Mutations in a minibinder for a BolA-like protein

The target, a BolA-like protein from leotiomyceta: MWKQETFYIQKSHENADHHKPDYLNDAESAIWDKLVTAFSPTELMVQDISGGCGSMYGIEIASEKFRGAGMLKQQRMVNAVLSGEMKSWHGVQLRTRTPE

The starting design, a minibinder of 91 residues: DEELKRMLENMEIVKEELKDAGNVQVSSGNGVLFAQISREVKSPEELDKALEKFEKNLKALKEKGFVIVEIPPMRLIDNILYQLVLIRRKQ

The two are predicted to dock like this:
């Protein structure tokens, strides 16, 4: 149960306010930019987990804009921003957090 | 065994609370209850409503004396939303 949720985290977390990773492909980069614009995250990871096919994504995001909102509300906030993109995806795995 | 009886009762409480959220499976291990709910969601609006419903269900469980230990990442795969939560009864 747990182990399928952790296999996508091979890429390191990055401080999204100061550095966009050079390794992002075009689709990952577009998702990254949209999330940075919407949430100004302190940590952000975006990874195509479909082997480059652009159909499944793993996303981890930490933002001060989530403070005060429960984890499920945070997920709803992210889903609202990505709703257009998610219609074309086969899947997504999404983790949200408030920075400590 | 009173420990077993309490665990089975807690599993049933969790199942009853979550039964209107979708297909529910509850299991236990090491004093923690694992609840997995799956349901089909075909639109962003359905996804949003499903998350809102789950949020209310978890709030109701907290009011019944449960503690949410962890909420693993949300997974949406081929229009099936998988929601998982790790829960413990307050001591």

The site had a helical part, including target Met71, Leu72, Gln75, Arg76 and Asn79, and a strand running from Gly91 to Arg95, preceded by His90 in a loop. The binder's second helix lay against the helical part, while its fourth strand paired with the target strand through backbone hydrogen bonds. All structures and effects on binding described here were computed, not measured, and reflect how a predictive model judged the interface. Each variant was made by mutating the working design, the best binder up to that point.

(1) With glutamate 52 changed to arginine and arginine 75 to glutamine, the binder was expected to bind less tightly. Position 52 still rested against target Arg76, but now brought a positive charge next to it. Binder Gln75 kept the contact with target Gln93 and lost the salt bridge to target Glu5. Repulsion was a plausible cause, although the two mutations were not separated.

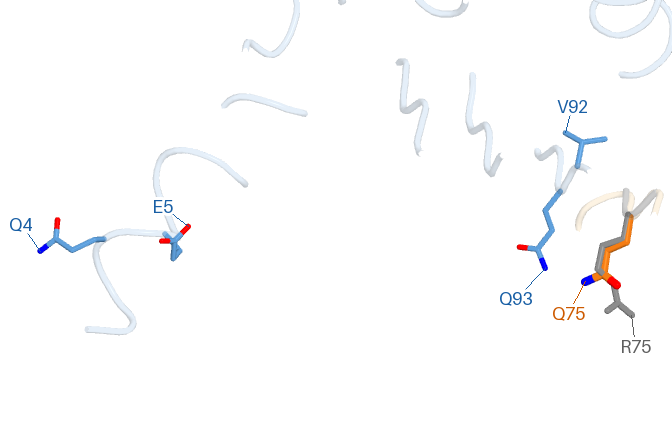
Arginine 75 to glutamine, with the old side chain in gray, the new one in orange, and target Gln4, Glu5, Val92 and Gln93 in blue. Here and below, any dashes link polar atoms that lie close in one sampled model; some don't hold up in repeat predictions, and the text doesn't count them.

(2) The variant combining arginine 75 to histidine with isoleucine 77 to tyrosine was predicted to bind about equally well. Histidine stayed against target Gln93 without bridging to Glu5, while tyrosine settled on target Met56, which isoleucine had only grazed. Either the salt bridge mattered little or the new packing offset its loss. Neither mutation was kept.

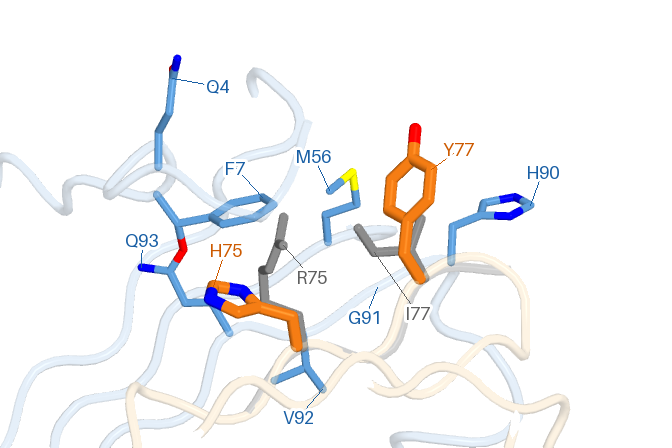
Arginine 75 to histidine and isoleucine 77 to tyrosine, near target Met56, His90 and Gln93.

(3) In the variant with leucine 51 to lysine and isoleucine 71 to glutamate, the binder's modelled hold was far weaker. The leucine had lain against target Gln75 and Arg76, and the isoleucine against target Met71 and Leu72. No reliable arrangement of the complex emerged, perhaps because both mutations put a charge where a nonpolar side chain had been packed.

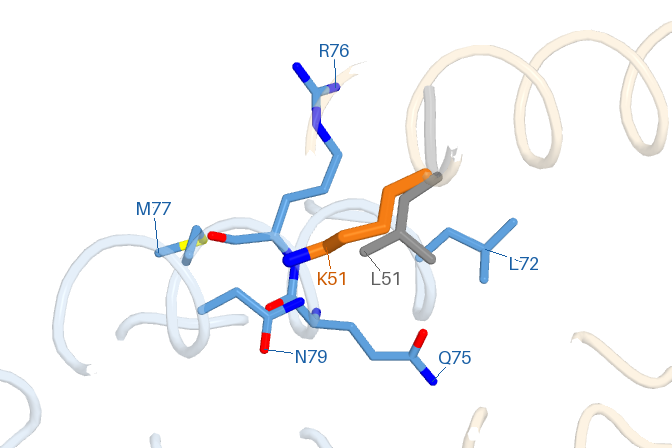
Leucine 51 to lysine, overlaid on the earlier pose beside target Leu72, Gln75, Arg76 and Asn79.

(4) With leucine 51 changed to glutamate and leucine 76 to valine, the binder was expected to bind much less tightly, and its placement became uncertain. A negative charge near target Arg76 might have seemed attractive, but burying a carboxylate means stripping away its water. Valine also shortened a side chain that had rested on target Val92. Either change could have been responsible.

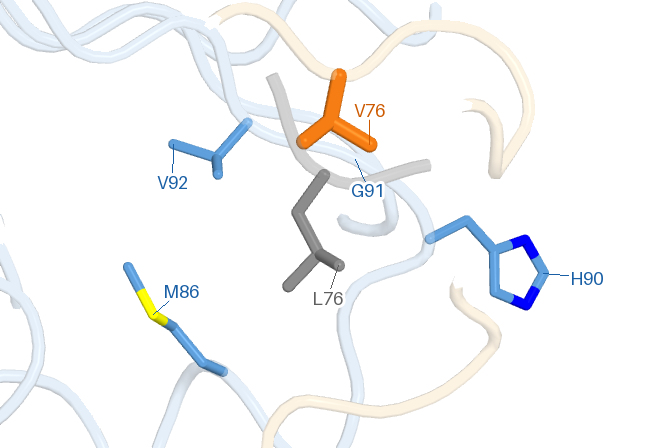
Leucine 76 to valine, with target Met86, His90, Gly91 and Val92.

(5) The glutamate 55 to arginine variant was predicted to bind far worse. Binder Glu55 had leaned on target Leu72 and formed a salt bridge with target Arg76, whereas the variant could not be placed with confidence. Reversing the charge probably turned an attraction into a repulsion.

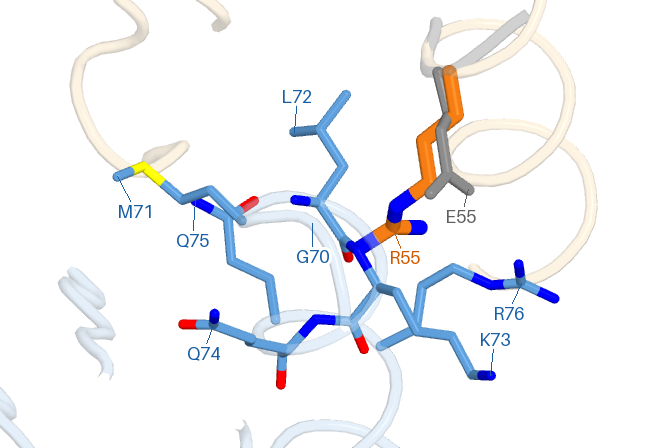
Glutamate 55 to arginine, overlaid on the earlier pose near target Leu72, Lys73 and Arg76.

(6) In the variant with methionine 74 to isoleucine and aspartate 78 to serine, the computed hold was far weaker, with no dependable pose. Binder Met74 had touched target Gln75, Asn79 and Leu94 and paired with the backbone of Leu94, while binder Asp78 had hydrogen-bonded to target His90. Both ends of the strand pairing were thus altered, and neither could be blamed alone.

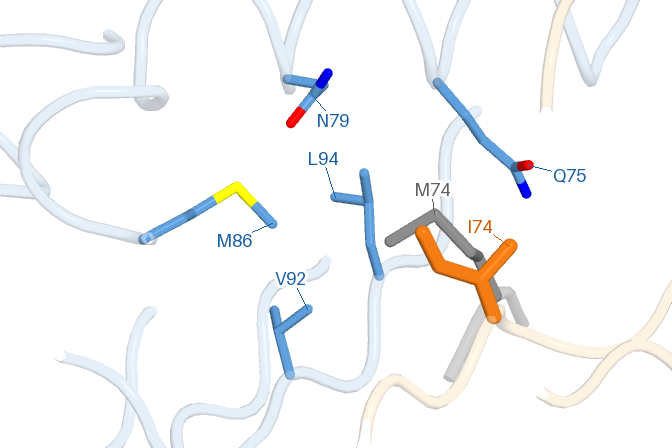
Methionine 74 to isoleucine, among target Gln75, Asn79, Val92 and Leu94.

(7) With phenylalanine 34 changed to tryptophan, the binder was expected to bind less tightly. Phenylalanine, on the second strand, had met target Met1 and Trp2, but tryptophan found no lasting partner. The salt bridge from binder Arg75 to target Glu5 also disappeared. The larger ring may have fitted poorly beside the target's amino terminus.

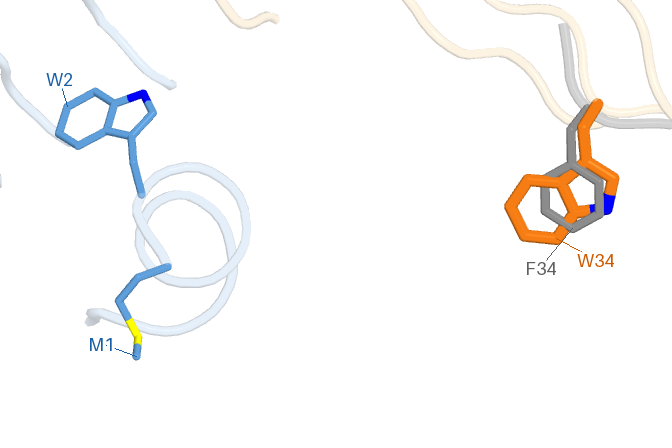
Phenylalanine 34 to tryptophan, with target Met1 and Trp2.

(8) The leucine 51 to lysine variant was predicted to bind far worse and yielded no trustworthy complex. This mutation was therefore damaging even without its partner from variant 3. Lysine would have placed a positive charge against target Arg76, but the result with glutamate suggested a broader need for nonpolar packing here.

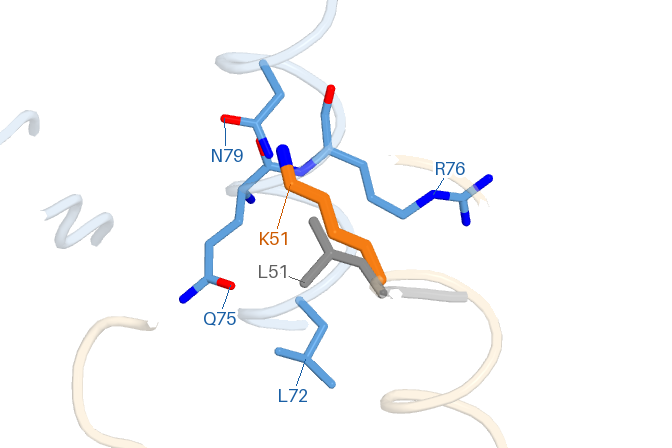
Leucine 51 to lysine, superimposed on the earlier pose with target Leu72, Gln75, Arg76 and Asn79.

(9) In the variant with leucine 51 to lysine and isoleucine 71 to valine, the modelled hold was again far weaker, and the pose was unresolved. Valine kept a nonpolar group at the position that had faced target Met71 and Leu72. Its own effect could not be read, since the lysine sufficed to explain the loss.

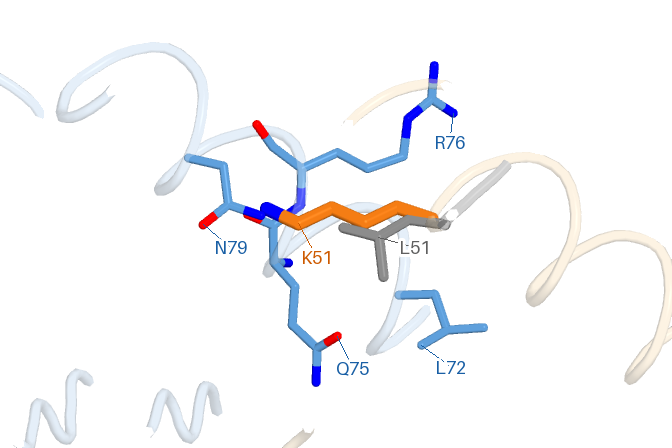
Leucine 51 to lysine in the double variant, laid onto the earlier pose near target Gln75 and Arg76.

(10) With glutamate 70 changed to isoleucine, the binder was expected to bind less tightly. The glutamate had made no stable contact, whereas isoleucine reached target Met71 and Leu72 in a shifted pose. New backbone hydrogen bonds formed to target Val92 and His90, but binder Leu51, Ile71 and Pro73 parted from target Gln75, Met71 and Arg95, respectively. The added hydrophobic contact apparently came at the expense of the overall fit.

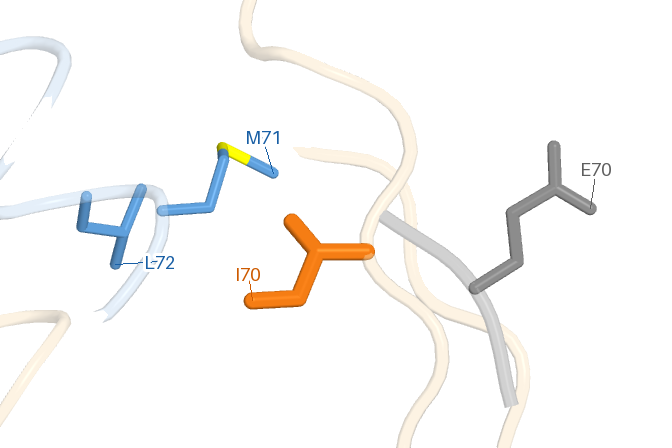
Glutamate 70 to isoleucine beside target Met71 and Leu72, with the old binder laid onto the new pose.

(11) The variant combining glutamate 55 to serine with leucine 86 to isoleucine was predicted to bind far worse, with no well-defined position on the target. Serine, short and neutral, could not replace the salt bridge to target Arg76. That was the likelier cause, since binder Leu86 had no regular target contact, although an effect on the binder's fold remained possible.

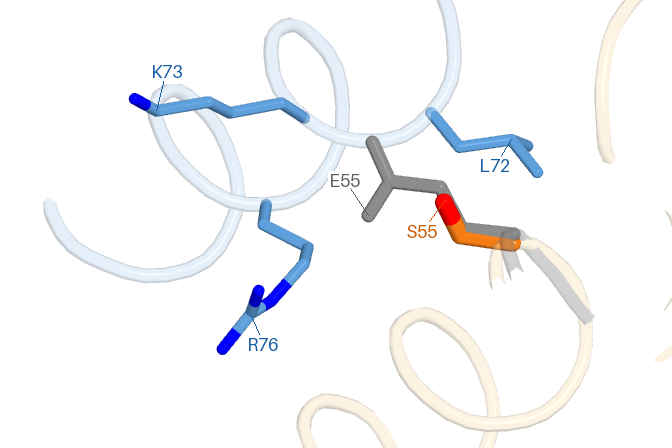
Glutamate 55 to serine, with target Leu72, Lys73 and Arg76.

(12) In the phenylalanine 54 to leucine variant, the predicted hold was stronger, and this became the working design. Both side chains reached from the second helix to target Leu72. Elsewhere, binder Leu51 left target Gln75, and binder Arg75 lost its bridge to target Glu5. These contacts did not explain the gain, though the smaller aliphatic group may have nested more comfortably against the target leucine.

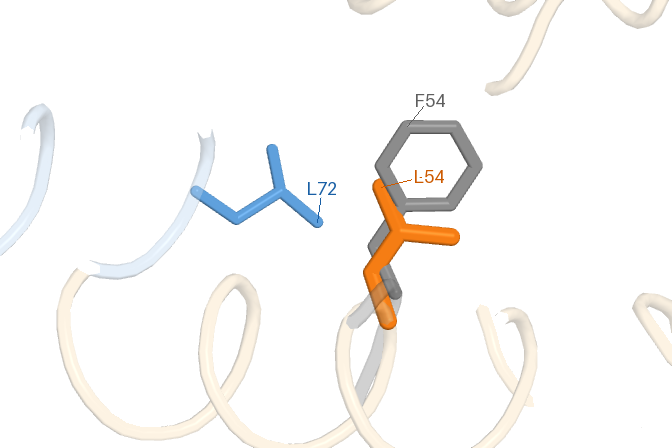
Phenylalanine 54 to leucine, beside target Leu72.

(13) With isoleucine 71 changed to leucine and arginine 75 to glutamate, the binder was expected to bind much less tightly than the new working design. Leucine only brushed target Met71 and no longer covered Leu72, while glutamate scarcely reached target Gln93. The binder shifted, bringing its Leu58 and Glu70 onto the Met71 and Leu72 patch but giving up contacts with target Gln75, Asn79 and Arg95. Altered shape, reversed charge or both may have displaced it.

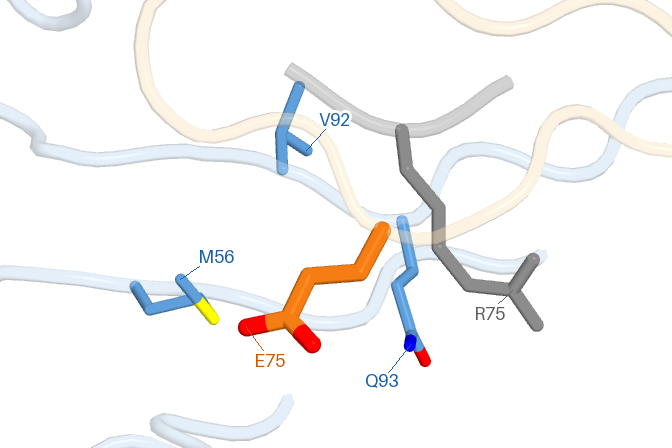
Arginine 75 to glutamate, with target Met56, Val92 and Gln93.

(14) The variant combining proline 44 to phenylalanine with arginine 75 to isoleucine was predicted to bind better, and both mutations joined the working design. Proline, in the second helix, had touched target Ser83 and Lys87, whereas the aromatic ring lay across target Asn79, Ala80 and Ser83. Isoleucine only skimmed target Val92 and Gln93, where arginine had packed against the latter. The ring's broad face was a plausible source of the gain, but it was not tested alone.

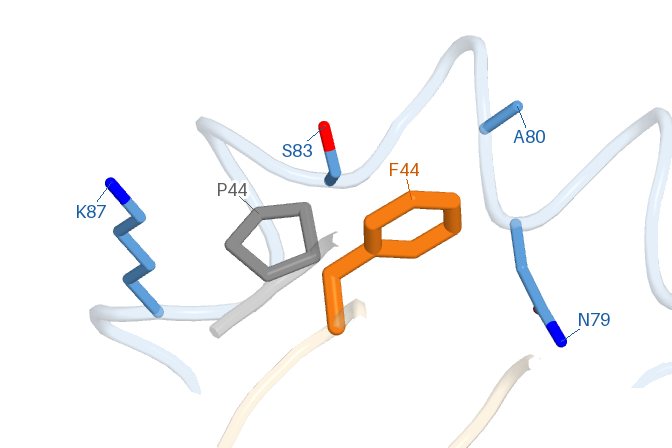
Proline 44 to phenylalanine, with target Asn79, Ala80, Ser83 and Lys87.

(15) In the leucine 76 to isoleucine variant, the computed hold was essentially unchanged, and leucine was retained. Both residues packed against target Val92 and hydrogen-bonded to its backbone. That bond used only main-chain atoms, and two nonpolar side chains of equal size seemed to fill the space similarly.

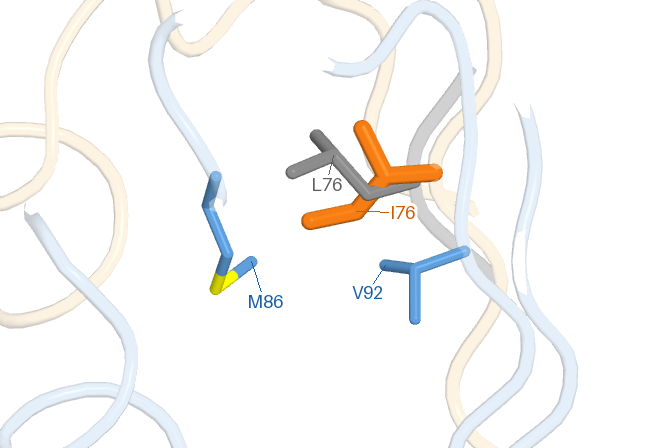
Leucine 76 to isoleucine, near target Met86 and Val92.

(16) With aspartate 78 changed to leucine, the binder was expected to bind much less tightly. The hydrogen bonds from this loop residue to target His90 vanished, and leucine found nothing in their place. The pose moved, drawing binder Glu70 and Pro72 onto target Met71 while binder Leu47 and Ile71 lost packing on the target's helical surface. The aspartate probably helped fix the end of the paired strand.

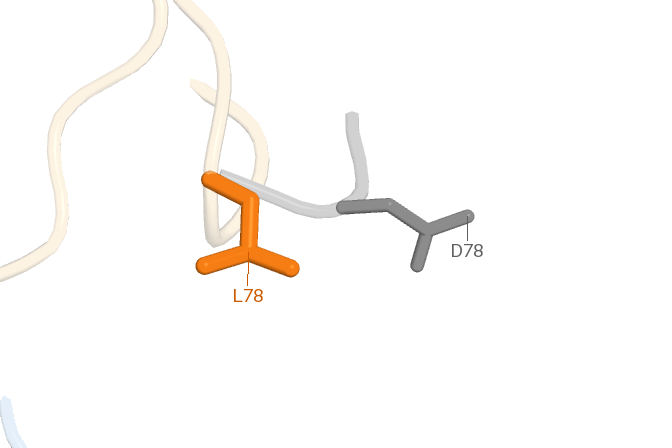
Aspartate 78 to leucine, with the old binder laid onto the new pose and no target residue near enough to draw.

(17) The variant combining glutamate 55 to methionine with leucine 76 to glutamate was predicted to bind far worse. In the working design, Glu55 now touched target Leu72 and Lys73, hydrogen-bonded to the Lys73 backbone and bridged to Arg76. Methionine kept only the packing. Conversely, binder Glu76 kept the backbone bond to target Val92 but lost the packing there. Binder Gln83 also let go of target Leu72 and Gln75. Each mutation plausibly removed the chemistry its site needed.

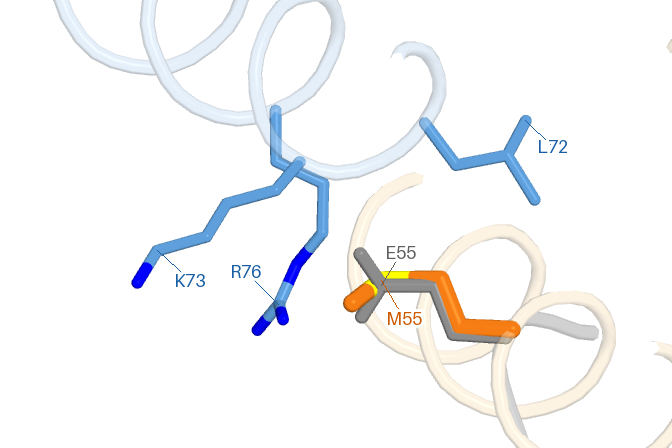
Glutamate 55 to methionine, with target Leu72, Lys73 and Arg76.

(18) In the glutamate 55 to arginine variant, this time built on the updated working design, the modelled hold was far weaker. Arginine made only glancing contact with target Leu72 and lost the polar links to Lys73 and Arg76, and binder Gln83 again disengaged. Binder Glu52 formed a salt bridge with target Arg76, but this apparently could not substitute for one made from position 55.

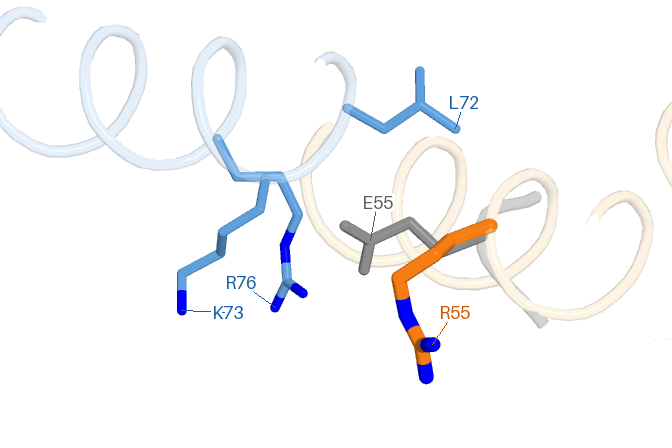
Glutamate 55 to arginine, beside target Leu72, Lys73 and Arg76.

(19) With phenylalanine 34 changed to histidine and leucine 84 to alanine, the binder was expected to bind more tightly, and both mutations were kept. Binder Phe34 had by now lost its early contacts, and neither strand position engaged the target consistently before or after the change. The contacts therefore left the gain unexplained, and it may have arisen within the binder itself.

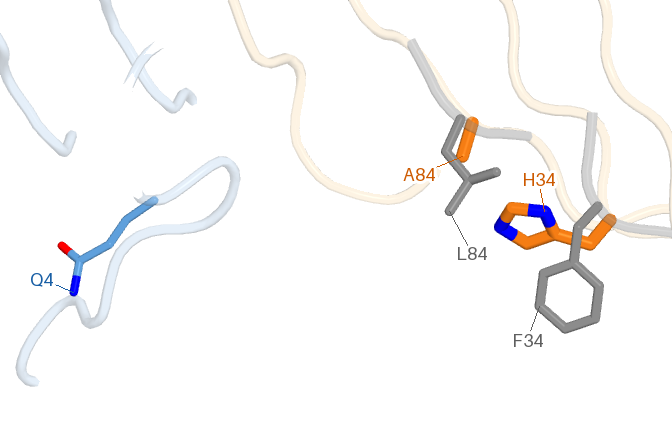
Leucine 84 to alanine and phenylalanine 34 to histidine, with target Gln4.

Variant 19 was the best design overall, predicted to bind far better than the start through a confidently modelled interface. It carried phenylalanine 34 to histidine, proline 44 to phenylalanine, phenylalanine 54 to leucine, arginine 75 to isoleucine and leucine 84 to alanine.

Its sequence was: DEELKRMLENMEIVKEELKDAGNVQVSSGNGVLHAQISREVKSFEELDKALEKLEKNLKALKEKGFVIVEIPPMILIDNILYQAVLIRRKQ

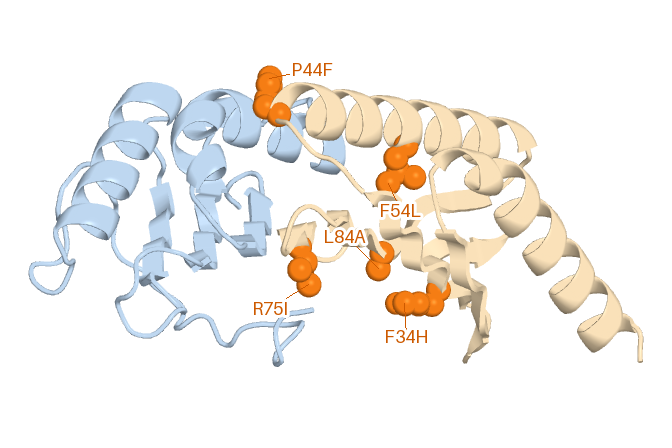
The whole final complex, with the target in pale blue, the binder in pale orange and the side chains that differ from the start as orange spheres.

On the target's helical surface, the predictions favored nonpolar packing bordered by acidic side chains. Binder Leu54 and Ile71 covered the patch formed by target Met71 and Leu72, while binder Leu47 and Phe44, the latter introduced in a paired change, lay over target Asn79. Target Arg76 was met by binder Leu51 and Glu52 and by salt bridges from Asp48 and Glu55. The clearest preferences were for leucine at 51 and glutamate at 55, since every variant that replaced either was predicted to bind far worse.

Along the target strand, the predictions favored backbone pairing through binder positions 74, 76 and 78, with methionine retained at 74, leucine or isoleucine at 76, and aspartate at 78 to engage target His90. The salt bridge to target Glu5 was dispensable. They argued against new positive charges near target Arg76, charges at the nonpolar packing positions, tryptophan at binder position 34, and hydrophobic replacements at 70 or 78 that shifted the binder across the site.